Biochemist: The target is a nucleoside 2-deoxyribosyltransferase from the DPANN group.

Its sequence, possibly a single domain: MDKLVYLAGPILGLNYKKCTDWREYAINELLKDGITGLSPMRAKEFLKKYSELVDRASKHVLNTDSGIATRDMWDVRRSGIVLFNLLDSKQVSIGTMIEYGWASAFNKPIVSVMEKKDNEKRNVHEHAIVRRLNGYRVETLEEGLTVVRALFAY

The starting 89-residue minibinder: SDADEVIARNLPRLIAEVYEKKGDSTGEFDLEDDDGNLYEVHIRVKPPEDLDDPDGFYEVKVEVYDEDGDEVFKLDAEANKDSLDALQN

Structure prediction before any mutation:
């Protein structure tokens, strides 16, 4: 069975680089252990031309409403683990929280990377449901990747 | 790296071993990578203050040191009971 991890996290309101750099890093690190990271930004390089990623009409099949929802749900469903990078979030990501709900409903291990609950700068995604449904919660991407590696190596 | 791989490969088993001790428990373990490098692994598993709290979480702390005593890995995670129970299978 292929070792797949969906790399979830906010996209709307961010620039292309903030959405892709950590996911590309994660993909490269996980590949060293035979784990495939699934980025919601894959095959969407046409988005590079925008200074900010926003909800906009698109004729590209992967960026229509149905295209986004269909592929993102499929990626969550077919993954063995879902990693949520919620660090330094400026606003709540509706799309990411929907994926959190899918991951829980599909019984996928959830690994969340976010500041501690009592951090001075409280994460905007801090919420009873997020805490309740989380399988593992860590404070750094490196720790999150370690948990992912460990769960697949088991 | 070799250190990351040997840690990932063994960490579920070692965390489960400490978790099985029940209560606020620790364990120390030795690991060897494929090149013969040695590592010391220190693990603490601390249960929630109220074991009957359905929202309680366990604290899992892992520190790994190389032969020179340098810390090469650190994990400070909160995990729910179901996640830790799964490691015992």
């Amino acid at each position: 069975m292929d070792k797949l991890v969906y790399l979830a996290g906010p996209i709307l309101g961010l620039n292309y680089k903030k959405c892709t750099d950590w996911r590309e890093y994660a993909i490269n690190e996980l590949l060293k252990d035979g784990i495939t990271g699934l980025s919601p930004m894959r095959a969407k390089e046409f988005l590079k031309k925008y200074s900010e990623l926003v909800d906009r009409a698109s004729k590209h099949v992967l960026n229509t409403d149905s295209g986004i929802a269909t592929r993102d749900m499929w990626d969550v469903r077919r993954s063995g683990i879902v990693l949520f990078n919620l660090l330094d979030s400026k606003q709540v990501s509706i799309g990411t929280m929907i994926e959190y709900g899918w991951a829980s409903a599909f019984n996928k291990p959830i690994v969340s990377v976010m500041e501690k609950k009592d951090n001075e700068k409280r994460n905007v995604h801090e919420h009873a449901i997020v805490r309740r449904l989380n399988g593992y919660r860590v404070e750094t991407l490196e720790e999150g990747l370690t948990v992912v590696r460990a769960l697949f190596a088991y | 790296s070799d250190a990351d791989e040997v840690i990932a490969r063994n960490l579920p088993r070692l965390i489960a071993e400490v978790y099985e001790k029940k209560g606020d428990s620790t364990g120390e373990f030795d690991l060897e990578d494929d090149d013969g490098n040695l590592y010391e692994v220190h693990i603490r598993v601390k249960p929630p203050e109220d074991l009957d709290d359905p929202d309680g979480f366990y604290e899992v702390k892992v520190e790994v040191y190389d032969e020179d005593g340098d810390e090469v890995f650190k994990l400070d995670a909160e995990a729910n009971k179901d996640s830790l129970d799964a490691l015992q299978n």

Where is the site?

Structural biologist: It centres on the target's Tyr136–Val138 strand, the preceding loop and neighbouring helices. All structures and binding outcomes here are computed, not measured. Residues belong to the binder unless we call them the target's.

Biochemist: Loop residue Asn80 hydrogen-bonds to the backbone of target Asn134 and Gly135. In helix 2, Leu87's backbone bonds to target Tyr154, which terminal Asn89 grazes. Can Asn80Thr/Leu87Ile/Asn89Ile out-bind the starting design?

Structural biologist: No, it is predicted to fall short. No reliable pose emerges, so the cause is unclear, and the start remains the running best.

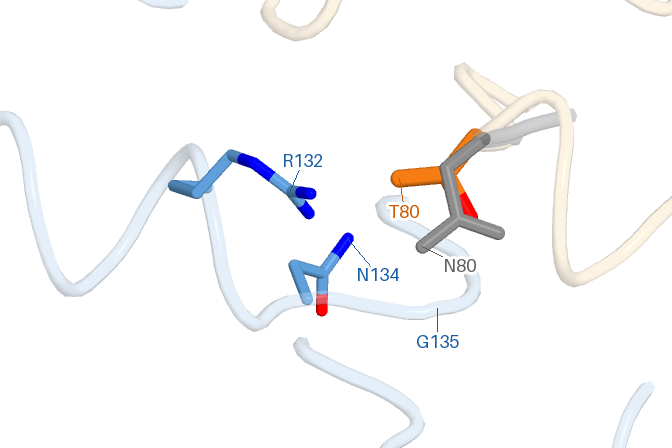
Asn80Thr, old side chain gray and new orange, with target Arg132, Asn134 and Gly135 in blue. These views use one predicted model apiece and draw its polar contacts as dashes; the text goes by what most predictions agree on, which may be fewer bonds.

Biochemist: Ala77, on strand 4, scarcely reaches target Arg137 and Val138. Would you estimate that Ala77Val strengthens, weakens or preserves binding?

Structural biologist: Strengthens, by this prediction, and it carries forward. Valine nestles against target Tyr136 and Val138, probably filling hydrophobic space that alanine leaves empty. Its branched side chain also suits a strand.

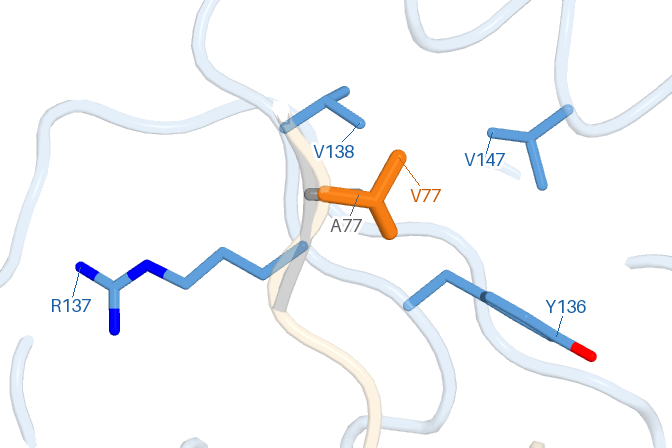
Ala77Val with target Tyr136, Arg137, Val138 and Val147.

Biochemist: Ala8, in helix 1, rests against target Arg149. Is Ala8Ile enhancing, neutral or detrimental for affinity?

Structural biologist: Strongly enhancing, as modelled, giving a new running best. Isoleucine spans target Thr146, Arg149 and Ala150, likely burying more of that helix's surface.

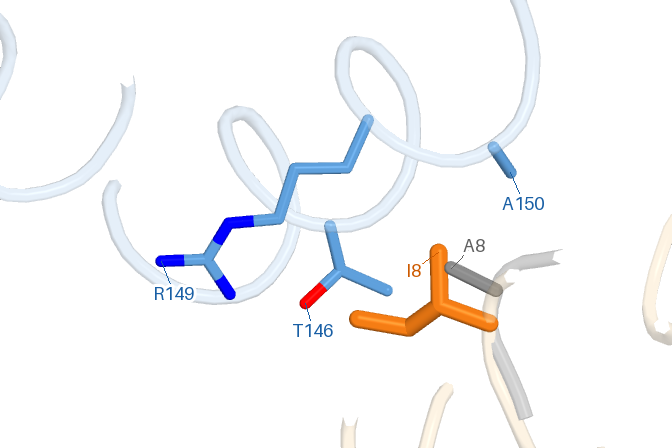
Ala8Ile with target Thr146, Arg149 and Ala150.

Biochemist: In helix 2, Ser83 hydrogen-bonds to target Gly135's backbone and touches target Tyr136, while Leu87 meets target Tyr154. How does Ser83Thr/Leu87Tyr affect the bound state?

Structural biologist: The modelled complex is greatly destabilised, so neither stays. Threonine keeps serine's contacts, and tyrosine adds some, including a hydrogen bond to target Tyr136. But Asn80 loses its backbone pairing with target Gly135, so extra bulk at either position may displace the loop.

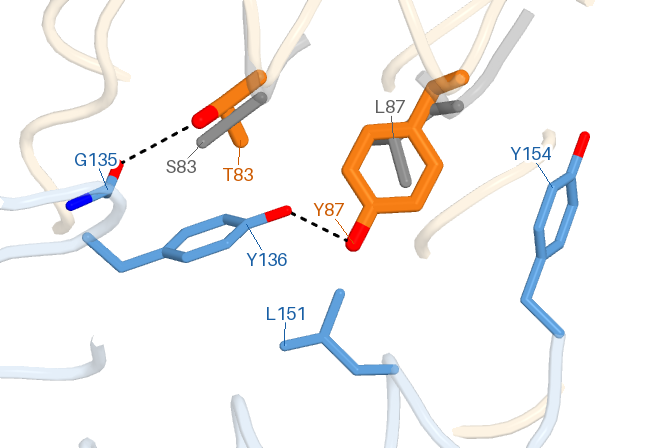
Ser83Thr/Leu87Tyr with target Gly135, Tyr136, Leu151 and Tyr154.

Biochemist: Loop residue Asp55 lies against target Arg132, forming a salt bridge. Can Asp55Gln out-bind the running best?

Structural biologist: No, the prediction is a tie, and aspartate stays. Glutamine keeps the packing without the bridge, suggesting that the charge pair contributes little.

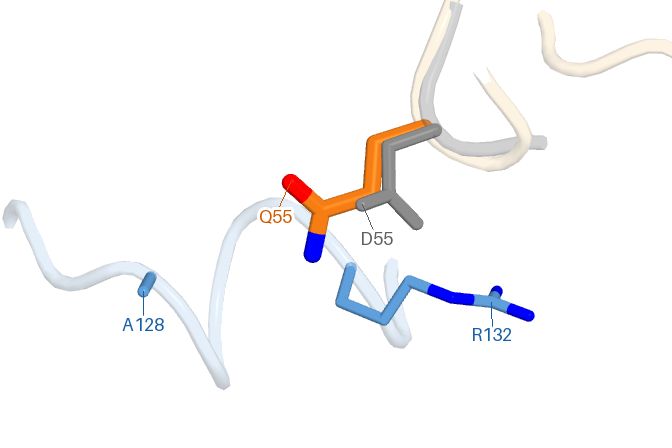
Asp55Gln with target Ala128 and Arg132.

Biochemist: Val77 contacts target Tyr136 and Val138. What is your best estimate for binding with Val77Ile?

Structural biologist: Preserved, by the computation, so valine remains. Isoleucine also reaches target Val147, but valine apparently fills the space well enough.

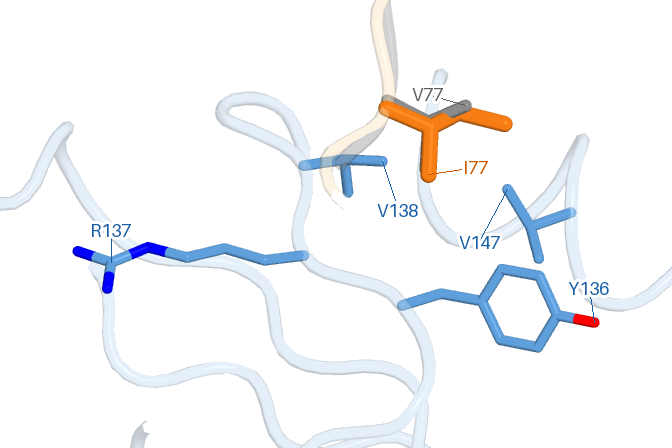
Val77Ile with target Tyr136, Arg137, Val138 and Val147.

Biochemist: On strand 4, Asp76's backbone hydrogen-bonds to target Glu143, and Ala79 touches target Tyr136. How would you classify Asp76Phe/Ala79Gln?

Structural biologist: Detrimental to predicted affinity, and it is dropped. Both contacts persist, although Asp55 and Asn80 lose some packing. The larger side chains find no new partners, but the contacts don't single out a cause.

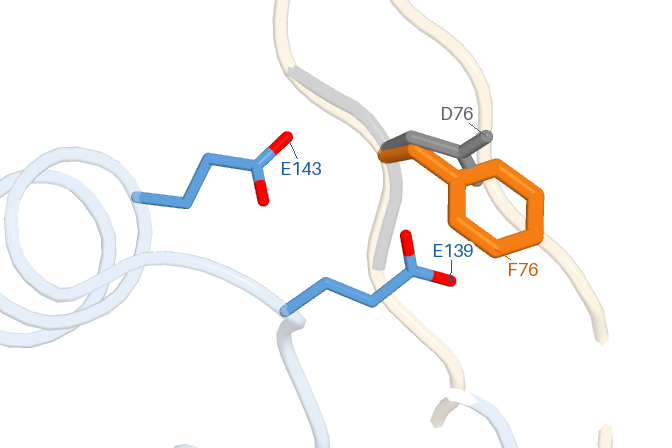
Asp76Phe with target Glu139 and Glu143.

Biochemist: Loop residue Phe57 brushes target Lys117, and Asn80 bonds to target Asn134 and Gly135. How would you characterise the bound state with Phe57Tyr/Asn80Lys?

Structural biologist: It is predicted to be stabilised, and both carry forward. Tyrosine hydrogen-bonds to target Asn134 and leans on target Arg137. Lysine keeps the backbone pairing and bonds to the backbone of target Arg131, Arg132 and Asn134. Carbonyls at a helix's end can suit a positive charge, but either substitution could supply the gain.

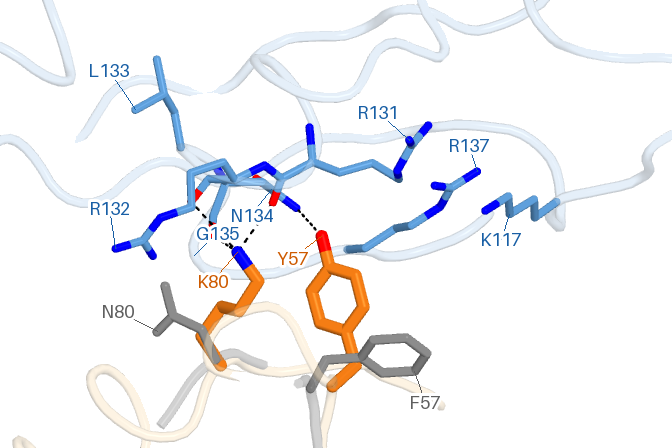
Phe57Tyr/Asn80Lys with target Lys117, Arg131 through Gly135, and Arg137.

Biochemist: Lys22, in a loop, has no lasting contact with the target. Can Lys22Gly beat the running best?

Structural biologist: No, computed binding is level, so lysine stays. Glycine makes no steady contact either, which probably explains the tie.

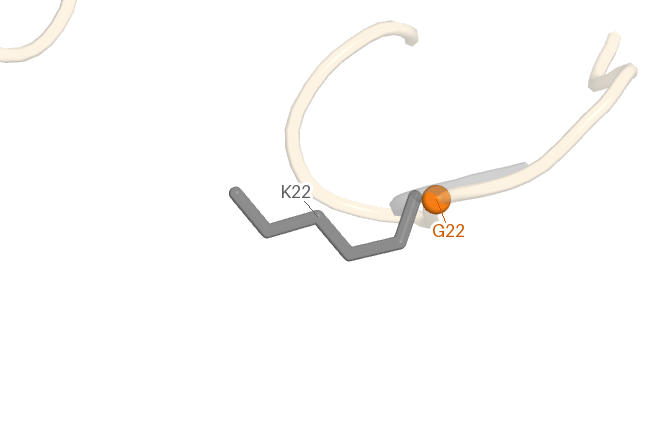
Lys22Gly, with no target residue near enough to draw.

Biochemist: Asp55 bridges to target Arg132, while the backbones of Asp76 and its strand neighbour Glu78 bond to target Glu143 and Arg137, respectively. Does Asp55Phe/Asp76Glu/Glu78Ile strengthen, weaken or preserve binding?

Structural biologist: Weakens, by this prediction, so none is kept. The backbone bonds survive, but phenylalanine packs without a salt bridge, Glu76 sits near target Glu139, and Tyr57 changes partners. Since Asp55Gln tolerates losing the bridge, charge repulsion or rearrangement seems the likelier cause.

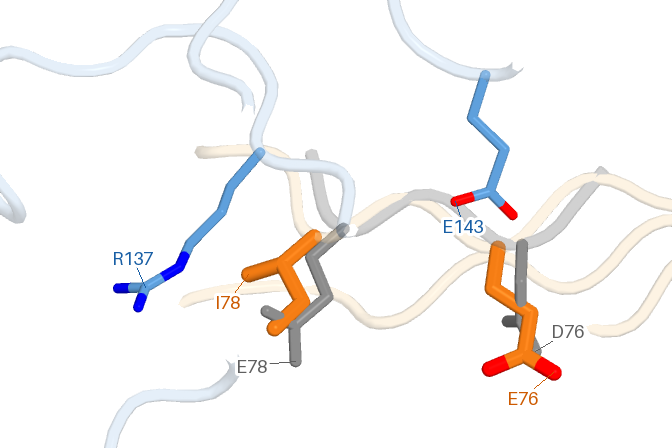
Asp76Glu/Glu78Ile with target Arg137 and Glu143.

Biochemist: Lys80's side chain bonds to the backbone of target Arg131, Arg132 and Asn134. Is Lys80Leu enhancing, neutral or detrimental?

Structural biologist: Neutral for predicted affinity, so lysine remains. Leucine lies against target Arg132, Asn134 and Gly135, retaining the backbone pairing, and Asp82 gains a salt bridge to target Arg132. These contacts may offset the lost hydrogen bonds.

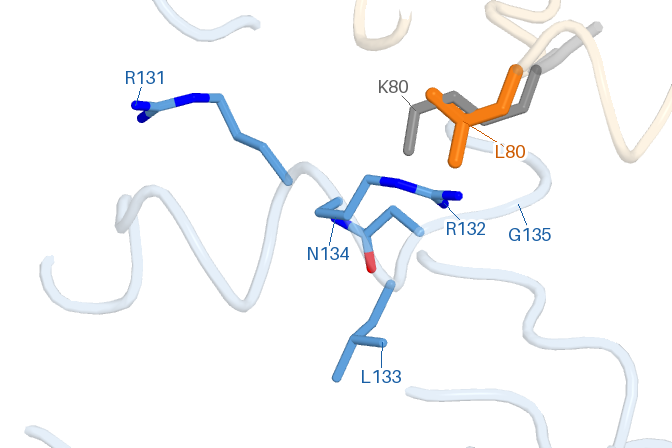
Lys80Leu with target Arg131 through Gly135.

Biochemist: Glu63 on strand 3 and Glu71 in a loop lack steady target contacts, and Gln88 in helix 2 skims target Tyr154. What does Glu63Arg/Glu71Gln/Gln88Val do to the bound state?

Structural biologist: It stabilises the modelled complex and becomes the running best. None of the new residues consistently touches the target, and Tyr57 loses its contacts, so the interface doesn't explain the gain. Reducing the binder's negative charge might help.

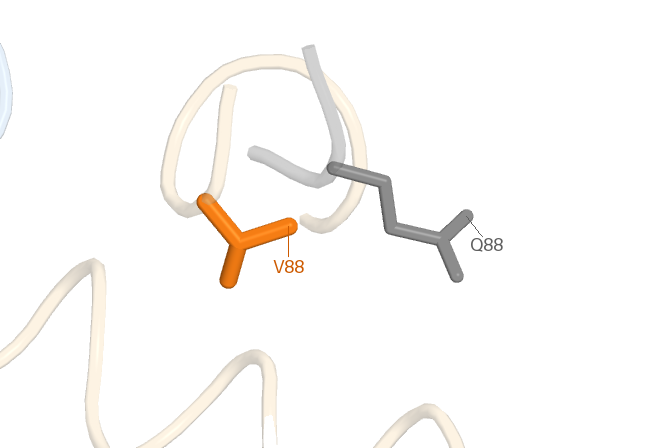
Gln88Val, with the old binder laid onto the new pose and no target residue near enough to draw.

Biochemist: Val77 now sits against target Tyr136, Val138 and Val147. Can Val77Asp out-bind the running best?

Structural biologist: No, it is predicted to fall far short, and valine stays. There is no trustworthy pose, but burying a charge in this hydrophobic patch would probably be costly.

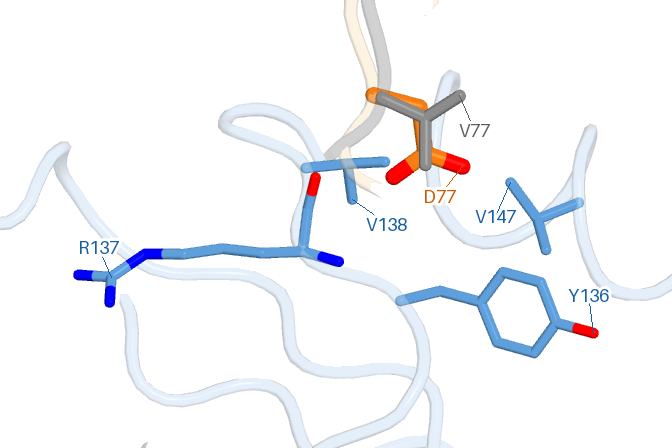
Val77Asp laid onto the earlier design's pose, with target Tyr136, Arg137, Val138 and Val147.

Biochemist: Ser83 fits against target Gly135 and Tyr136, hydrogen-bonding to the glycine's backbone. What is your estimate for Ser83Ala?

Structural biologist: Binding is expected to weaken, so serine stays. Alanine keeps the packing but loses that bond, suggesting that the hydroxyl matters. Leu87 also slips off target Ala150 and Leu151.

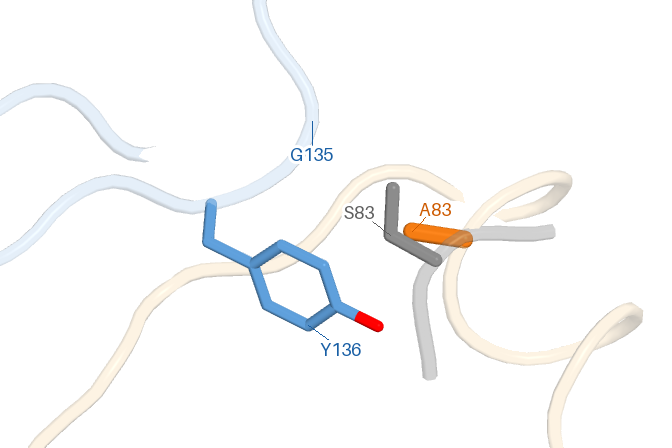
Ser83Ala with target Gly135 and Tyr136.

Biochemist: Asp4, in helix 1, only grazes target Arg149. How would you classify Asp4Ser?

Structural biologist: Neutral, as predicted, and it isn't adopted. Serine's contact is just as faint, so the position looks peripheral.

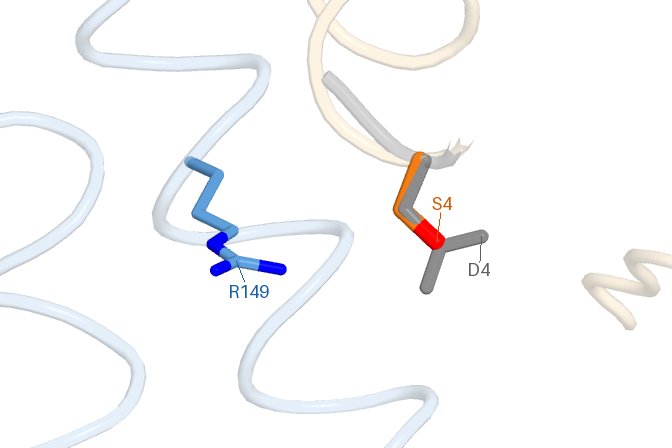
Asp4Ser with target Arg149.

Biochemist: Ile8 covers target Thr146, Arg149 and Ala150, its helix neighbour Leu11 brushes target Thr146, and Ser83 bonds to target Gly135. How would you characterise Ile8Phe/Leu11Asn/Ser83Ile?

Structural biologist: The predicted bound state is greatly destabilised, with no dependable pose, and the design is dropped. Phenylalanine may crowd the interface, asparagine may weaken helix 1, and isoleucine lacks serine's hydroxyl. Their effects cannot be separated.

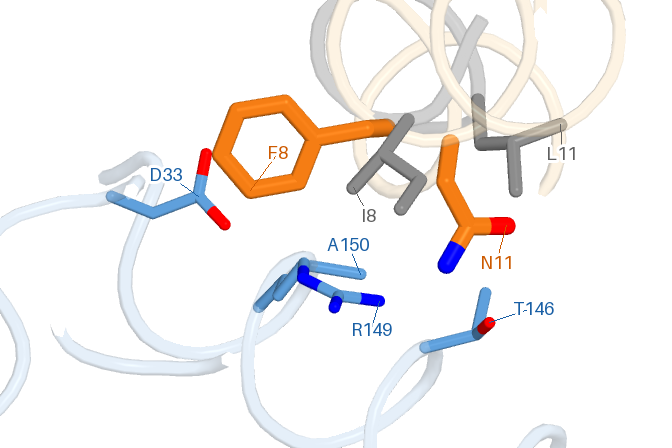
Ile8Phe/Leu11Asn with target Asp33, Thr146, Arg149 and Ala150.

Biochemist: Which design is best overall?

Structural biologist: The one carrying Ala8Ile/Phe57Tyr/Glu63Arg/Glu71Gln/Ala77Val/Asn80Lys/Gln88Val. It is predicted to bind far better than the start, with a confidently modelled interface.

Its sequence: SDADEVIIRNLPRLIAEVYEKKGDSTGEFDLEDDDGNLYEVHIRVKPPEDLDDPDGYYEVKVRVYDEDGDQVFKLDVEAKKDSLDALVN

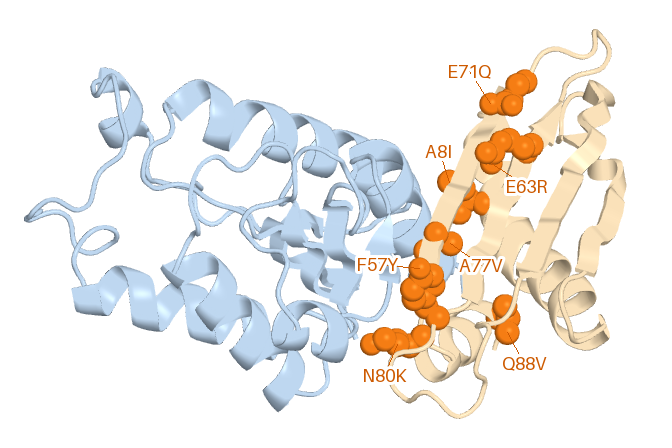
The final complex, target pale blue and binder pale orange, with side chains that differ from the start as orange spheres.

Biochemist: What does this target want from a binder?

Structural biologist: The predictions favor branched hydrophobic side chains at two positions: isoleucine at 8, against target Thr146, Arg149 and Ala150, and valine or isoleucine at 77, against target Tyr136, Val138 and Val147. Around them, the backbones of 78 and 80 pair with target Arg137 and Gly135, and Leu87 covers target Ala150 and Leu151. Position 83 prefers small, hydrogen-bonding serine, whereas 80 accepts lysine or leucine, and the salt bridge at 55 appears dispensable.

They disfavor aspartate at 77 and losing the hydroxyl at 83. More tentatively, because those substitutions come in combinations, they discourage extra bulk at 76, 79, 83 and 87, or an aromatic ring at 8.